# Replacements in a nanobody against a Terrisporobacter molybdopterin oxidoreductase

Target, a molybdopterin oxidoreductase from Terrisporobacter (possibly one domain of it): MKKIFTCIICPNGCEVEVELKNNIIDNIEGATCKKGKEYVIQEISNPQRNIATSVKVLNGDLDIVSVRLNKSISKSMIFDVMKEIKTLEVKAPVKIGDIIKSNILNLDVDVIATKNIDSI

Starting nanobody (VHH): EVQLVESGGGLVQAGGSLRLFCAASGFIFRGAAMAWLRQAPGKRREWVALIGPNGITAYADSVKDRFTISRDNAKNTVSLQMNSLKPEDTAIYFCARIHGIDADLWGQGTQVTVSS

The site included a target strand around Ile25, a helix running from Glu38 to Ser45, and a patch around Met77, Asp80 and Asn106. The binder's CDR2 lay along the strand and the end of the helix, CDR1 covered the patch, and CDR3 reached target Glu38 and Tyr39. Numbering is sequential along each chain and follows no antibody scheme.

All complexes were modelled, and every binding outcome was a prediction drawn from them, not a measurement. Each mutant was made from and compared with the template, meaning the best design up to that point.

## p.Gly31Arg/p.Leu50Phe

This mutant was predicted to bind worse than the starting template. Binder Gly31 had hydrogen-bonded through its backbone to target Ser74, and binder Leu50 had rested against target Ile41. Both new side chains were larger and may have crowded the interface, but the mutant could not be placed reliably enough to tell.

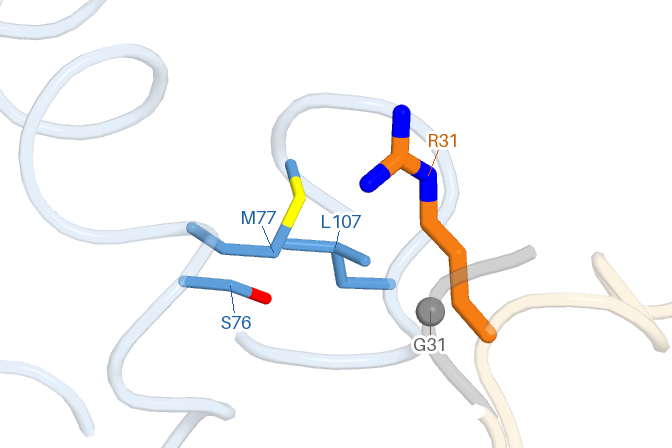
Binder p.Gly31Arg is shown with the old residue in gray, the new side chain in orange, and target Ser76, Met77 and Leu107 in blue. Throughout, dashed lines are the polar contacts of just the one model drawn; the text follows the consensus of the predictions, so the two can differ.

## p.Gly52Phe/p.Pro53Val

The pair scored far below the template. Binder Gly52 had grazed target Ser45, while Pro53 had sat against target Asn46 and Ser76. No dependable complex emerged. A phenyl ring may not have fitted where glycine had been, or CDR2 may have needed proline's rigidity.

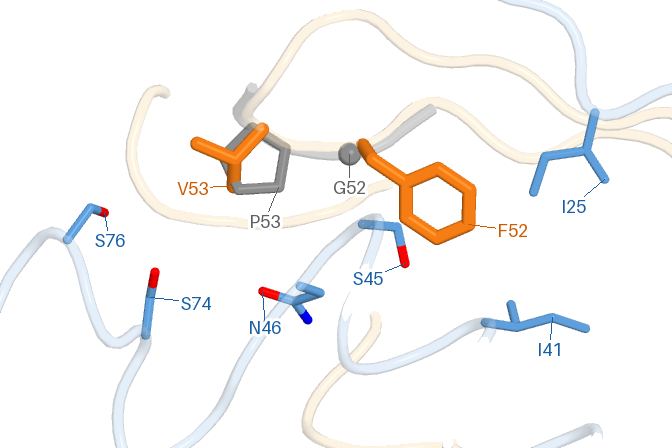
Binder p.Gly52Phe/p.Pro53Val is shown with target Ile41, Ser45, Asn46 and Ser76.

## p.Ile56Arg/p.Arg97Ser

A much weaker binder was expected from these replacements. Binder Ile56 had nestled among target Asn23, Ile25, Ile44 and Ser45, whereas Arg97 had only brushed target Asn106. The mutant's position was uncertain, but a charged arginine plausibly suited the partly hydrophobic surroundings of position 56 poorly.

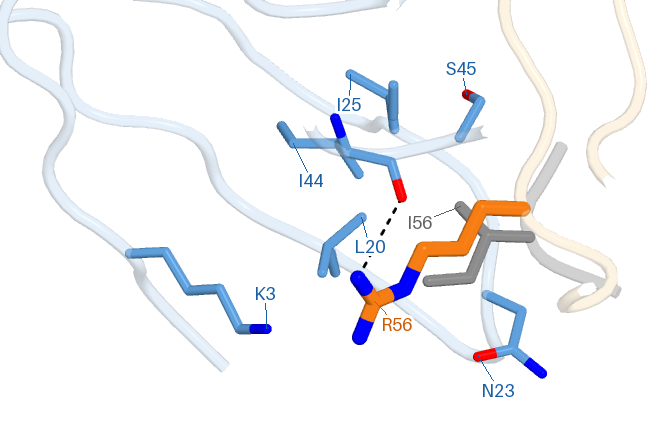
Binder p.Ile56Arg appears among target Leu20, Asn23, Ile25, Ile44 and Ser45.

## p.Gly26Asp/p.Gly52Thr

This mutant badly underperformed the template in silico and gave no trustworthy binding geometry. The backbone of binder Gly26 had hydrogen-bonded to target Asn106, and Gly52 had lain close to target Ser45. Glycine allows tight approaches and unusual backbone angles, which either replacement could have prevented.

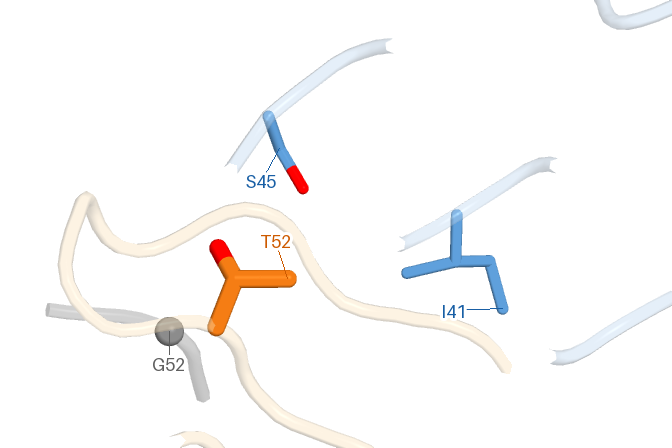
Binder p.Gly52Thr is drawn beside target Ile41 and Ser45.

## p.Arg30Asn/p.Asn54Met

Binding was predicted to be far weaker. Binder Arg30 had formed a salt bridge with target Asp80, and Asn54 had hydrogen-bonded to the backbone of target Ile44 and Ser45. The new contacts could not be established, but neutral asparagine cannot form a salt bridge and methionine's side chain cannot donate a hydrogen bond, so either loss may have mattered.

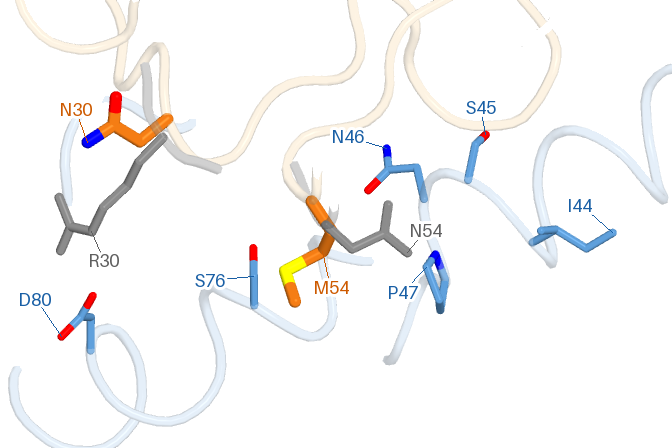
Binder p.Arg30Asn/p.Asn54Met is shown with target Ile44, Ser45 and Asp80.

## p.Ile28Leu/p.Ile101Asp

The mutant scored below the template. Binder Leu28 stayed against target Met77 but exchanged target Leu105 for Leu107. Binder Asp101 gave up packing with target Glu38 and Tyr39 for a backbone hydrogen bond to target Gln42. Elsewhere, binder Leu50 and Pro53 lost target Ile41 and Ser76, respectively. Reduced packing, or a carboxylate near acidic target Glu38, could explain the decline.

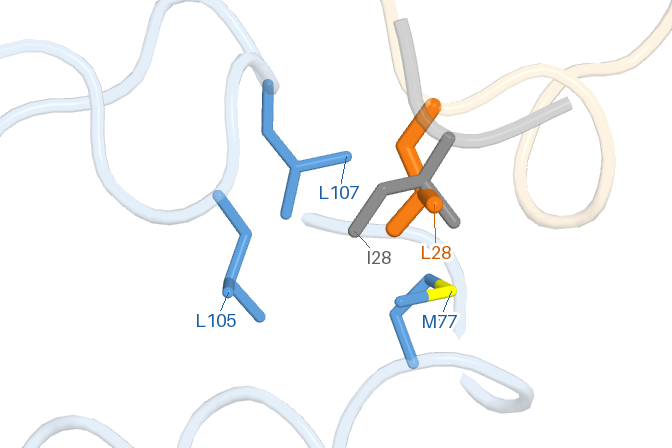
Binder p.Ile28Leu appears with target Met77, Leu105 and Leu107.

## p.Leu50Ile/p.Gly52Ala

This mutant was predicted to bind far worse. Binder Leu50 and Gly52 had faced target Ile41 and Ser45, and even these modest changes left no reliable complex. Phenylalanine, threonine and alanine at position 52 had now all accompanied steep declines, suggesting a need for glycine, although none was tested alone.

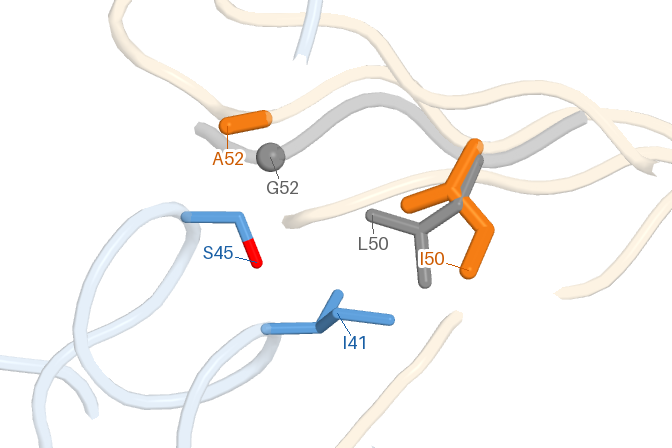
Binder p.Leu50Ile/p.Gly52Ala is drawn with target Ile41 and Ser45.

## p.Pro53Leu/p.Ile56Tyr

In silico, the pair underperformed by a wide margin. Binder Pro53 had met target Asn46 and Ser76, and Ile56 had fitted between the target's strand and helix. Larger side chains may have overfilled these spaces, though the model was too uncertain to show it.

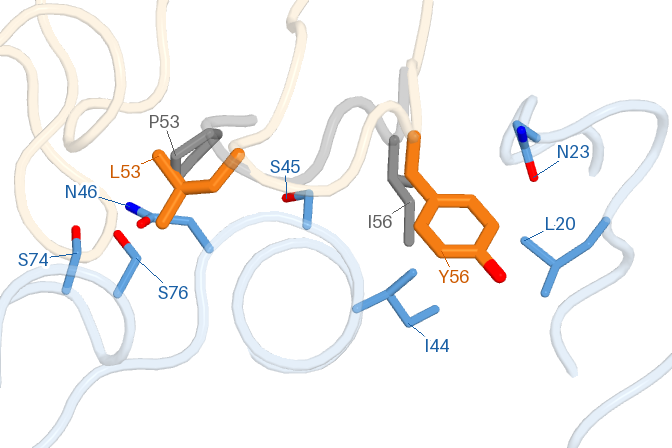
Binder p.Pro53Leu/p.Ile56Tyr is shown with target Asn23, Ile44, Asn46 and Ser76.

## p.Thr57Ile/p.Ile101Leu

This mutant was predicted to bind better and became the template. Binder Ile57 kept the backbone pairing with target Asn23 and Ile25 and added packing against target Ile24, a suitable partner for a hydrophobic side chain. Binder Leu101 retained target Glu38 and traded target Tyr39 for Gln42.

Other contacts shifted too: binder Val2 reached target Asn106 and Gly31 bonded to target Ser76, while Leu50 left target Ile41 and Ile28 left target Leu105. The added packing along the strand was a plausible, but not isolated, source of the gain.

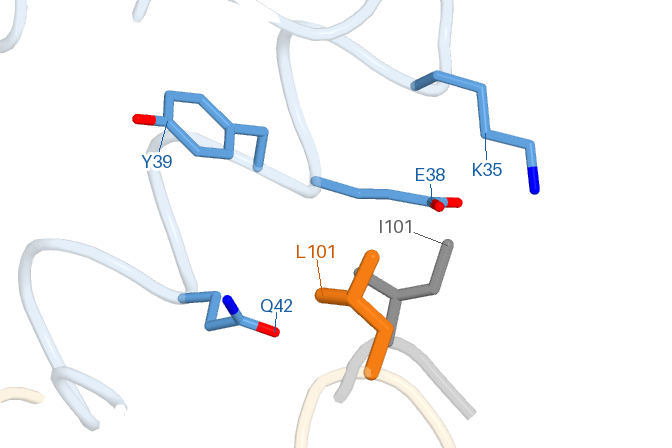
Binder p.Ile101Leu appears beside target Glu38, Tyr39 and Gln42.

## p.Ile28Thr/p.Gly100Leu

The pair outperformed the template in silico and was carried forward. Binder Ile28 had leaned on target Met77 and Asp80. Thr28 touched target Met77 and Leu107, hydrogen-bonded to the backbone of target Leu105, and paired backbones with target Asn106. Its hydroxyl and methyl groups seemed well matched to this mixed surface.

Binder Leu100 settled against target Gln48, which glycine had hardly reached. Binder Arg30 also gained packing with target Met77, Arg97 a salt bridge to target Asp108, and His99 a hydrogen bond to target Gln48. Together these apparently outweighed contacts lost at binder Val2, Gly26 and Gly31.

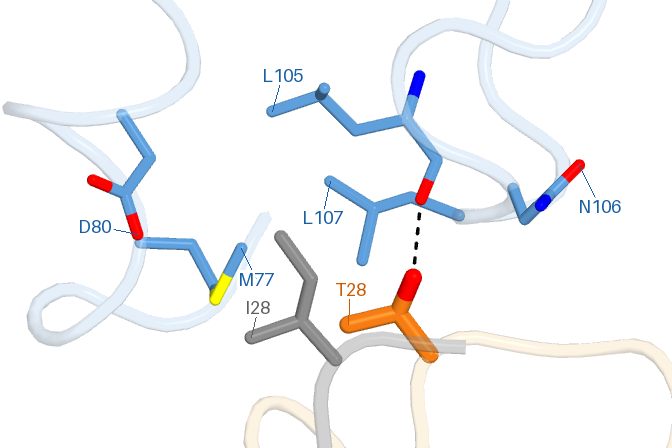
Binder p.Ile28Thr is shown with target Met77, Asp80, Leu105, Asn106 and Leu107.

## p.Gly31Asp/p.Leu101Gly

The mutant was expected to be a far weaker binder. Binder Asp31 replaced glycine's glancing contacts with packing against target Met77 and a backbone hydrogen bond to target Ser74. However, binder Thr28 and Arg30 both lost target Met77, and the salt bridge to target Asp80 broke. Binder Gly101 made a backbone bond to target Gln42 but lacked leucine's packing there and at target Glu38. Either the disturbed CDR1 or the missing leucine could have been responsible.

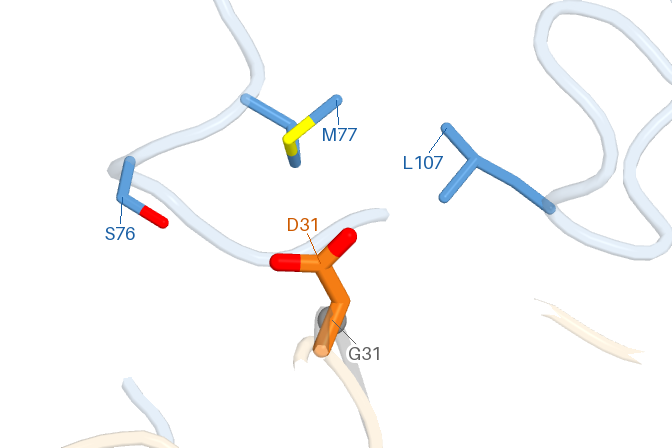
Binder p.Gly31Asp is drawn near target Ser76, Met77 and Leu107.

## p.Thr28Ser/p.Gly55Pro

These replacements scored below the template. Binder Ser28 kept the backbone pairing with target Asn106 and contact with target Leu107, but lost target Met77 and the bond to target Leu105. Binder Pro55, like glycine, only skimmed target Asn23. Threonine's methyl may have helped seat the residue, or proline may have strained CDR2.

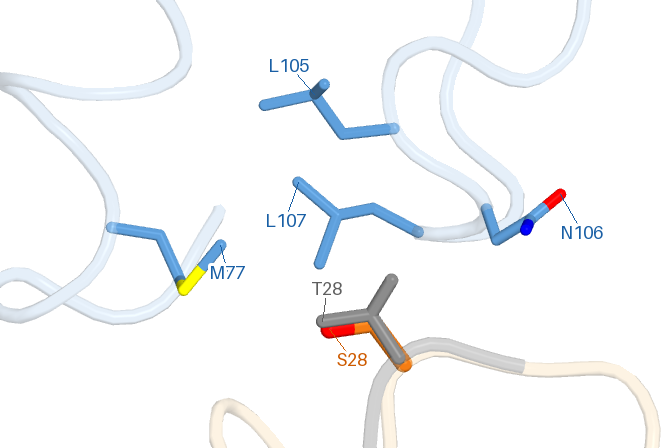
Binder p.Thr28Ser appears with target Met77, Leu105, Asn106 and Leu107.

## p.Ala33Thr/p.Pro53Thr

The mutant scored about level with the template, which was retained. Binder Ala33 and Pro53 had both rested against target Asn46, and both threonines hydrogen-bonded to it. Thr53 also bonded to target Ser74 and paired backbones with target Ser45. The new bonds may merely have repaid the cost of taking polar groups out of water.

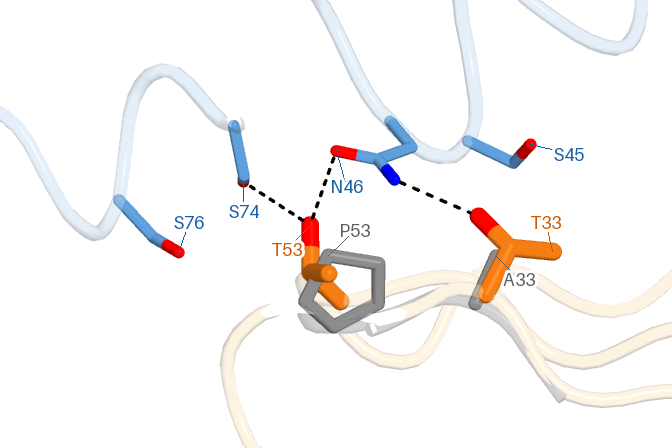
Binder p.Ala33Thr/p.Pro53Thr is shown with target Ser45, Asn46, Ser74 and Ser76.

## p.Phe27Pro/p.Gly31Leu

This mutant was predicted to bind more weakly. Binder position 27 remained in marginal contact with target Asn106. Binder Leu31 gained packing against target Met77 and a backbone bond to target Asn46, but Thr28 lost target Met77 and its bonds to target Leu105 and Asn106. A side chain at 31 may again have displaced its neighbours, or proline may have bent the loop.

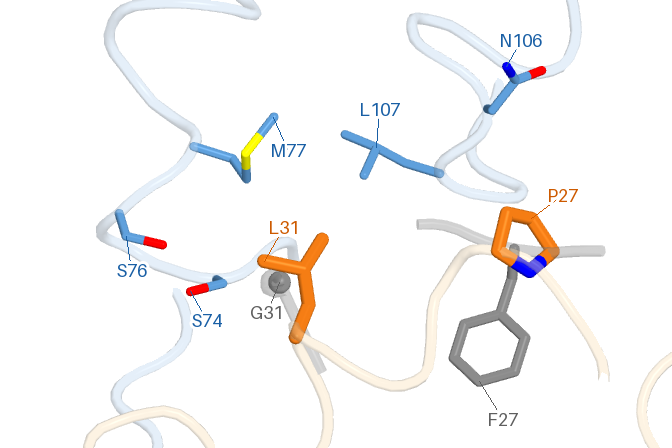
Binder p.Phe27Pro/p.Gly31Leu is drawn with target Ser74, Met77, Asn106 and Leu107.

## p.Ala32Phe/p.His99Tyr

Tighter binding was predicted, and the mutant became the template. Binder Ala32 had made no consistent contact, whereas Phe32 reached target Leu107. Binder Tyr99 preserved histidine's packing against target Lys71 and hydrogen bonding to target Ser72, but dropped the bond to target Gln48. Covering a hydrophobic leucine with an aromatic ring was a plausible benefit, although the replacements were not tested separately.

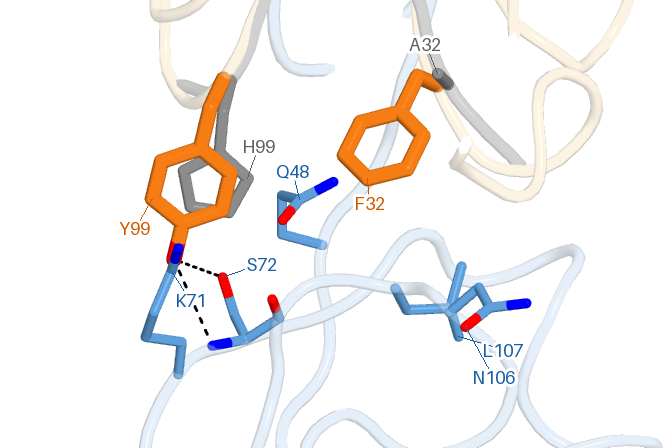
Binder p.Ala32Phe/p.His99Tyr appears with target Gln48, Lys71, Ser72 and Leu107.

## p.Ala33Ser/p.Asp102Arg

Predicted binding was essentially unchanged, so the template stayed. Binder Ser33 exchanged packing against target Asn46 for a hydrogen bond. Binder Asp102 had lacked a steady partner, while Arg102 formed a salt bridge with target Glu38 but also approached positively charged target Lys35. Attraction and repulsion may have cancelled.

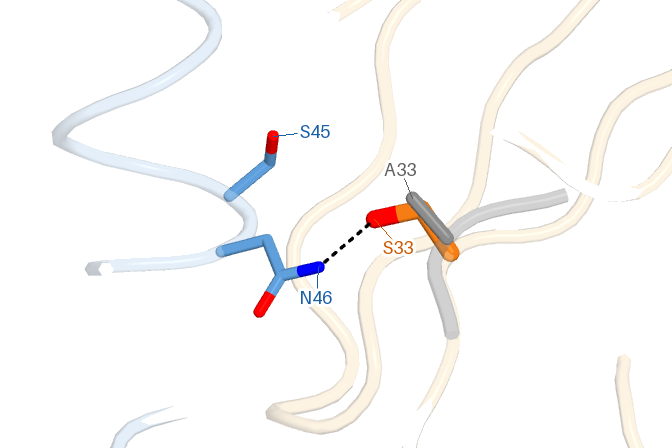
Binder p.Ala33Ser is shown beside target Ser45 and Asn46.

## p.Thr28Tyr/p.Leu101Pro

The pair scored far below the template. Binder Tyr28 lay against target Met77, Asn106 and Leu107 and kept the backbone pairing, but lost threonine's bond to target Leu105. Binder Arg30 parted from target Met77 and Asp80, perhaps displaced by the ring. Binder Pro101 retained a backbone bond to target Gln42 without leucine's packing along that helix.

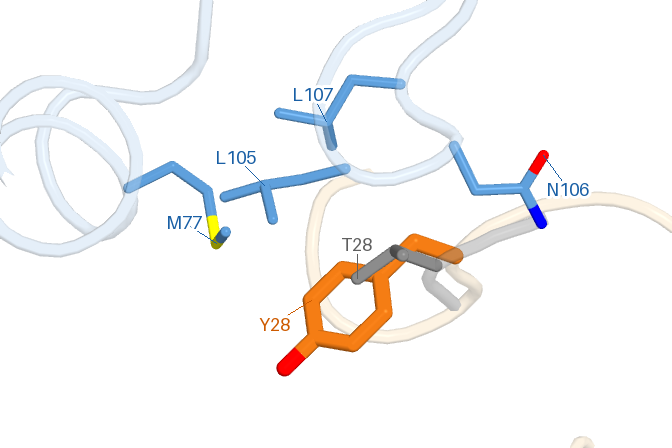
Binder p.Thr28Tyr is drawn with target Met77, Leu105, Asn106 and Leu107.

## p.Thr28Phe/p.Leu101Pro

This mutant was expected to be a much weaker binder. Binder Phe28 made the same contacts as tyrosine, likewise lacking the bond to target Leu105, and Pro101 scarcely reached target Gln42. Binder Arg30 lost target Met77 but kept its salt bridge, so a broken bridge could not explain both declines. The aromatic ring at 28 and the shared proline both remained possible causes.

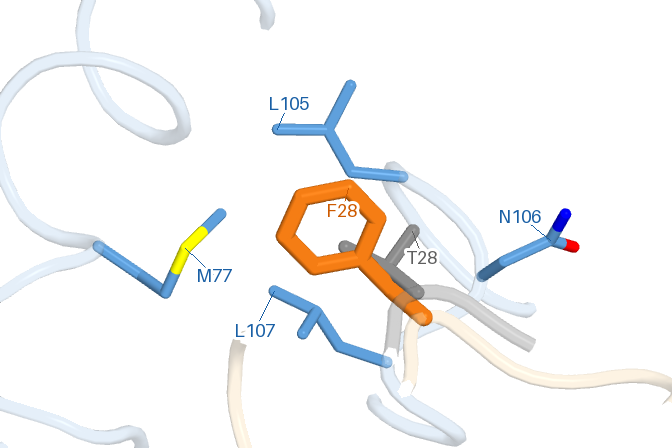
Binder p.Thr28Phe appears with target Met77, Leu105, Asn106 and Leu107.

## Final design: p.Ile28Thr/p.Ala32Phe/p.Thr57Ile/p.His99Tyr/p.Gly100Leu/p.Ile101Leu

The last template was the best design overall and was predicted to bind far better than the starting nanobody.

Final sequence: EVQLVESGGGLVQAGGSLRLFCAASGFTFRGFAMAWLRQAPGKRREWVALIGPNGIIAYADSVKDRFTISRDNAKNTVSLQMNSLKPEDTAIYFCARIYLLDADLWGQGTQVTVSS

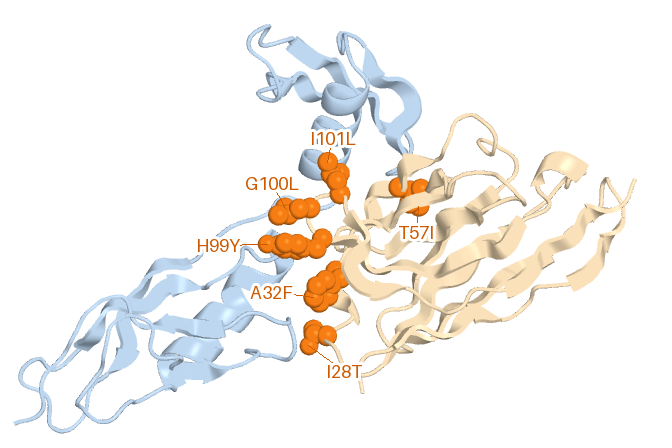
The whole final complex is shown with the target in pale blue, the binder in pale orange, and side chains that differ from the start as orange spheres.

## What this target wants from a binder

In CDR2, the predictions favored backbone pairing with the target's strand, supported by hydrophobic side chains: binder Ile57 and Tyr59 against target Ile24, and Ile56 between strand and helix. Binder Asn54 supplied hydrogen bonds to the helix end, and framework Lys64 paired with target Asp26.

In CDR1, they favored a compact, hydrogen-bonding threonine at 28, a positive charge at 30 facing target Asp80, and an aromatic ring at 32 over target Leu107. The favored CDR3 placed Arg97 by target Asp108, Tyr99 by target Lys71 and Ser72, Leu100 against target Gln48, and Leu101 against target Glu38 and Gln42.

Because replacements came in pairs, individual effects remained inferences. With that caution, the predictions argued against replacing binder Gly31 or Gly52, placing arginine or tyrosine at 56, using an aromatic residue at 28, or putting glycine, proline or aspartate at 101. Extra hydrogen bonds around target Asn46 brought no clear benefit. The favored designs added hydrophobic contact while keeping the strand pairing and the salt bridge to target Asp80.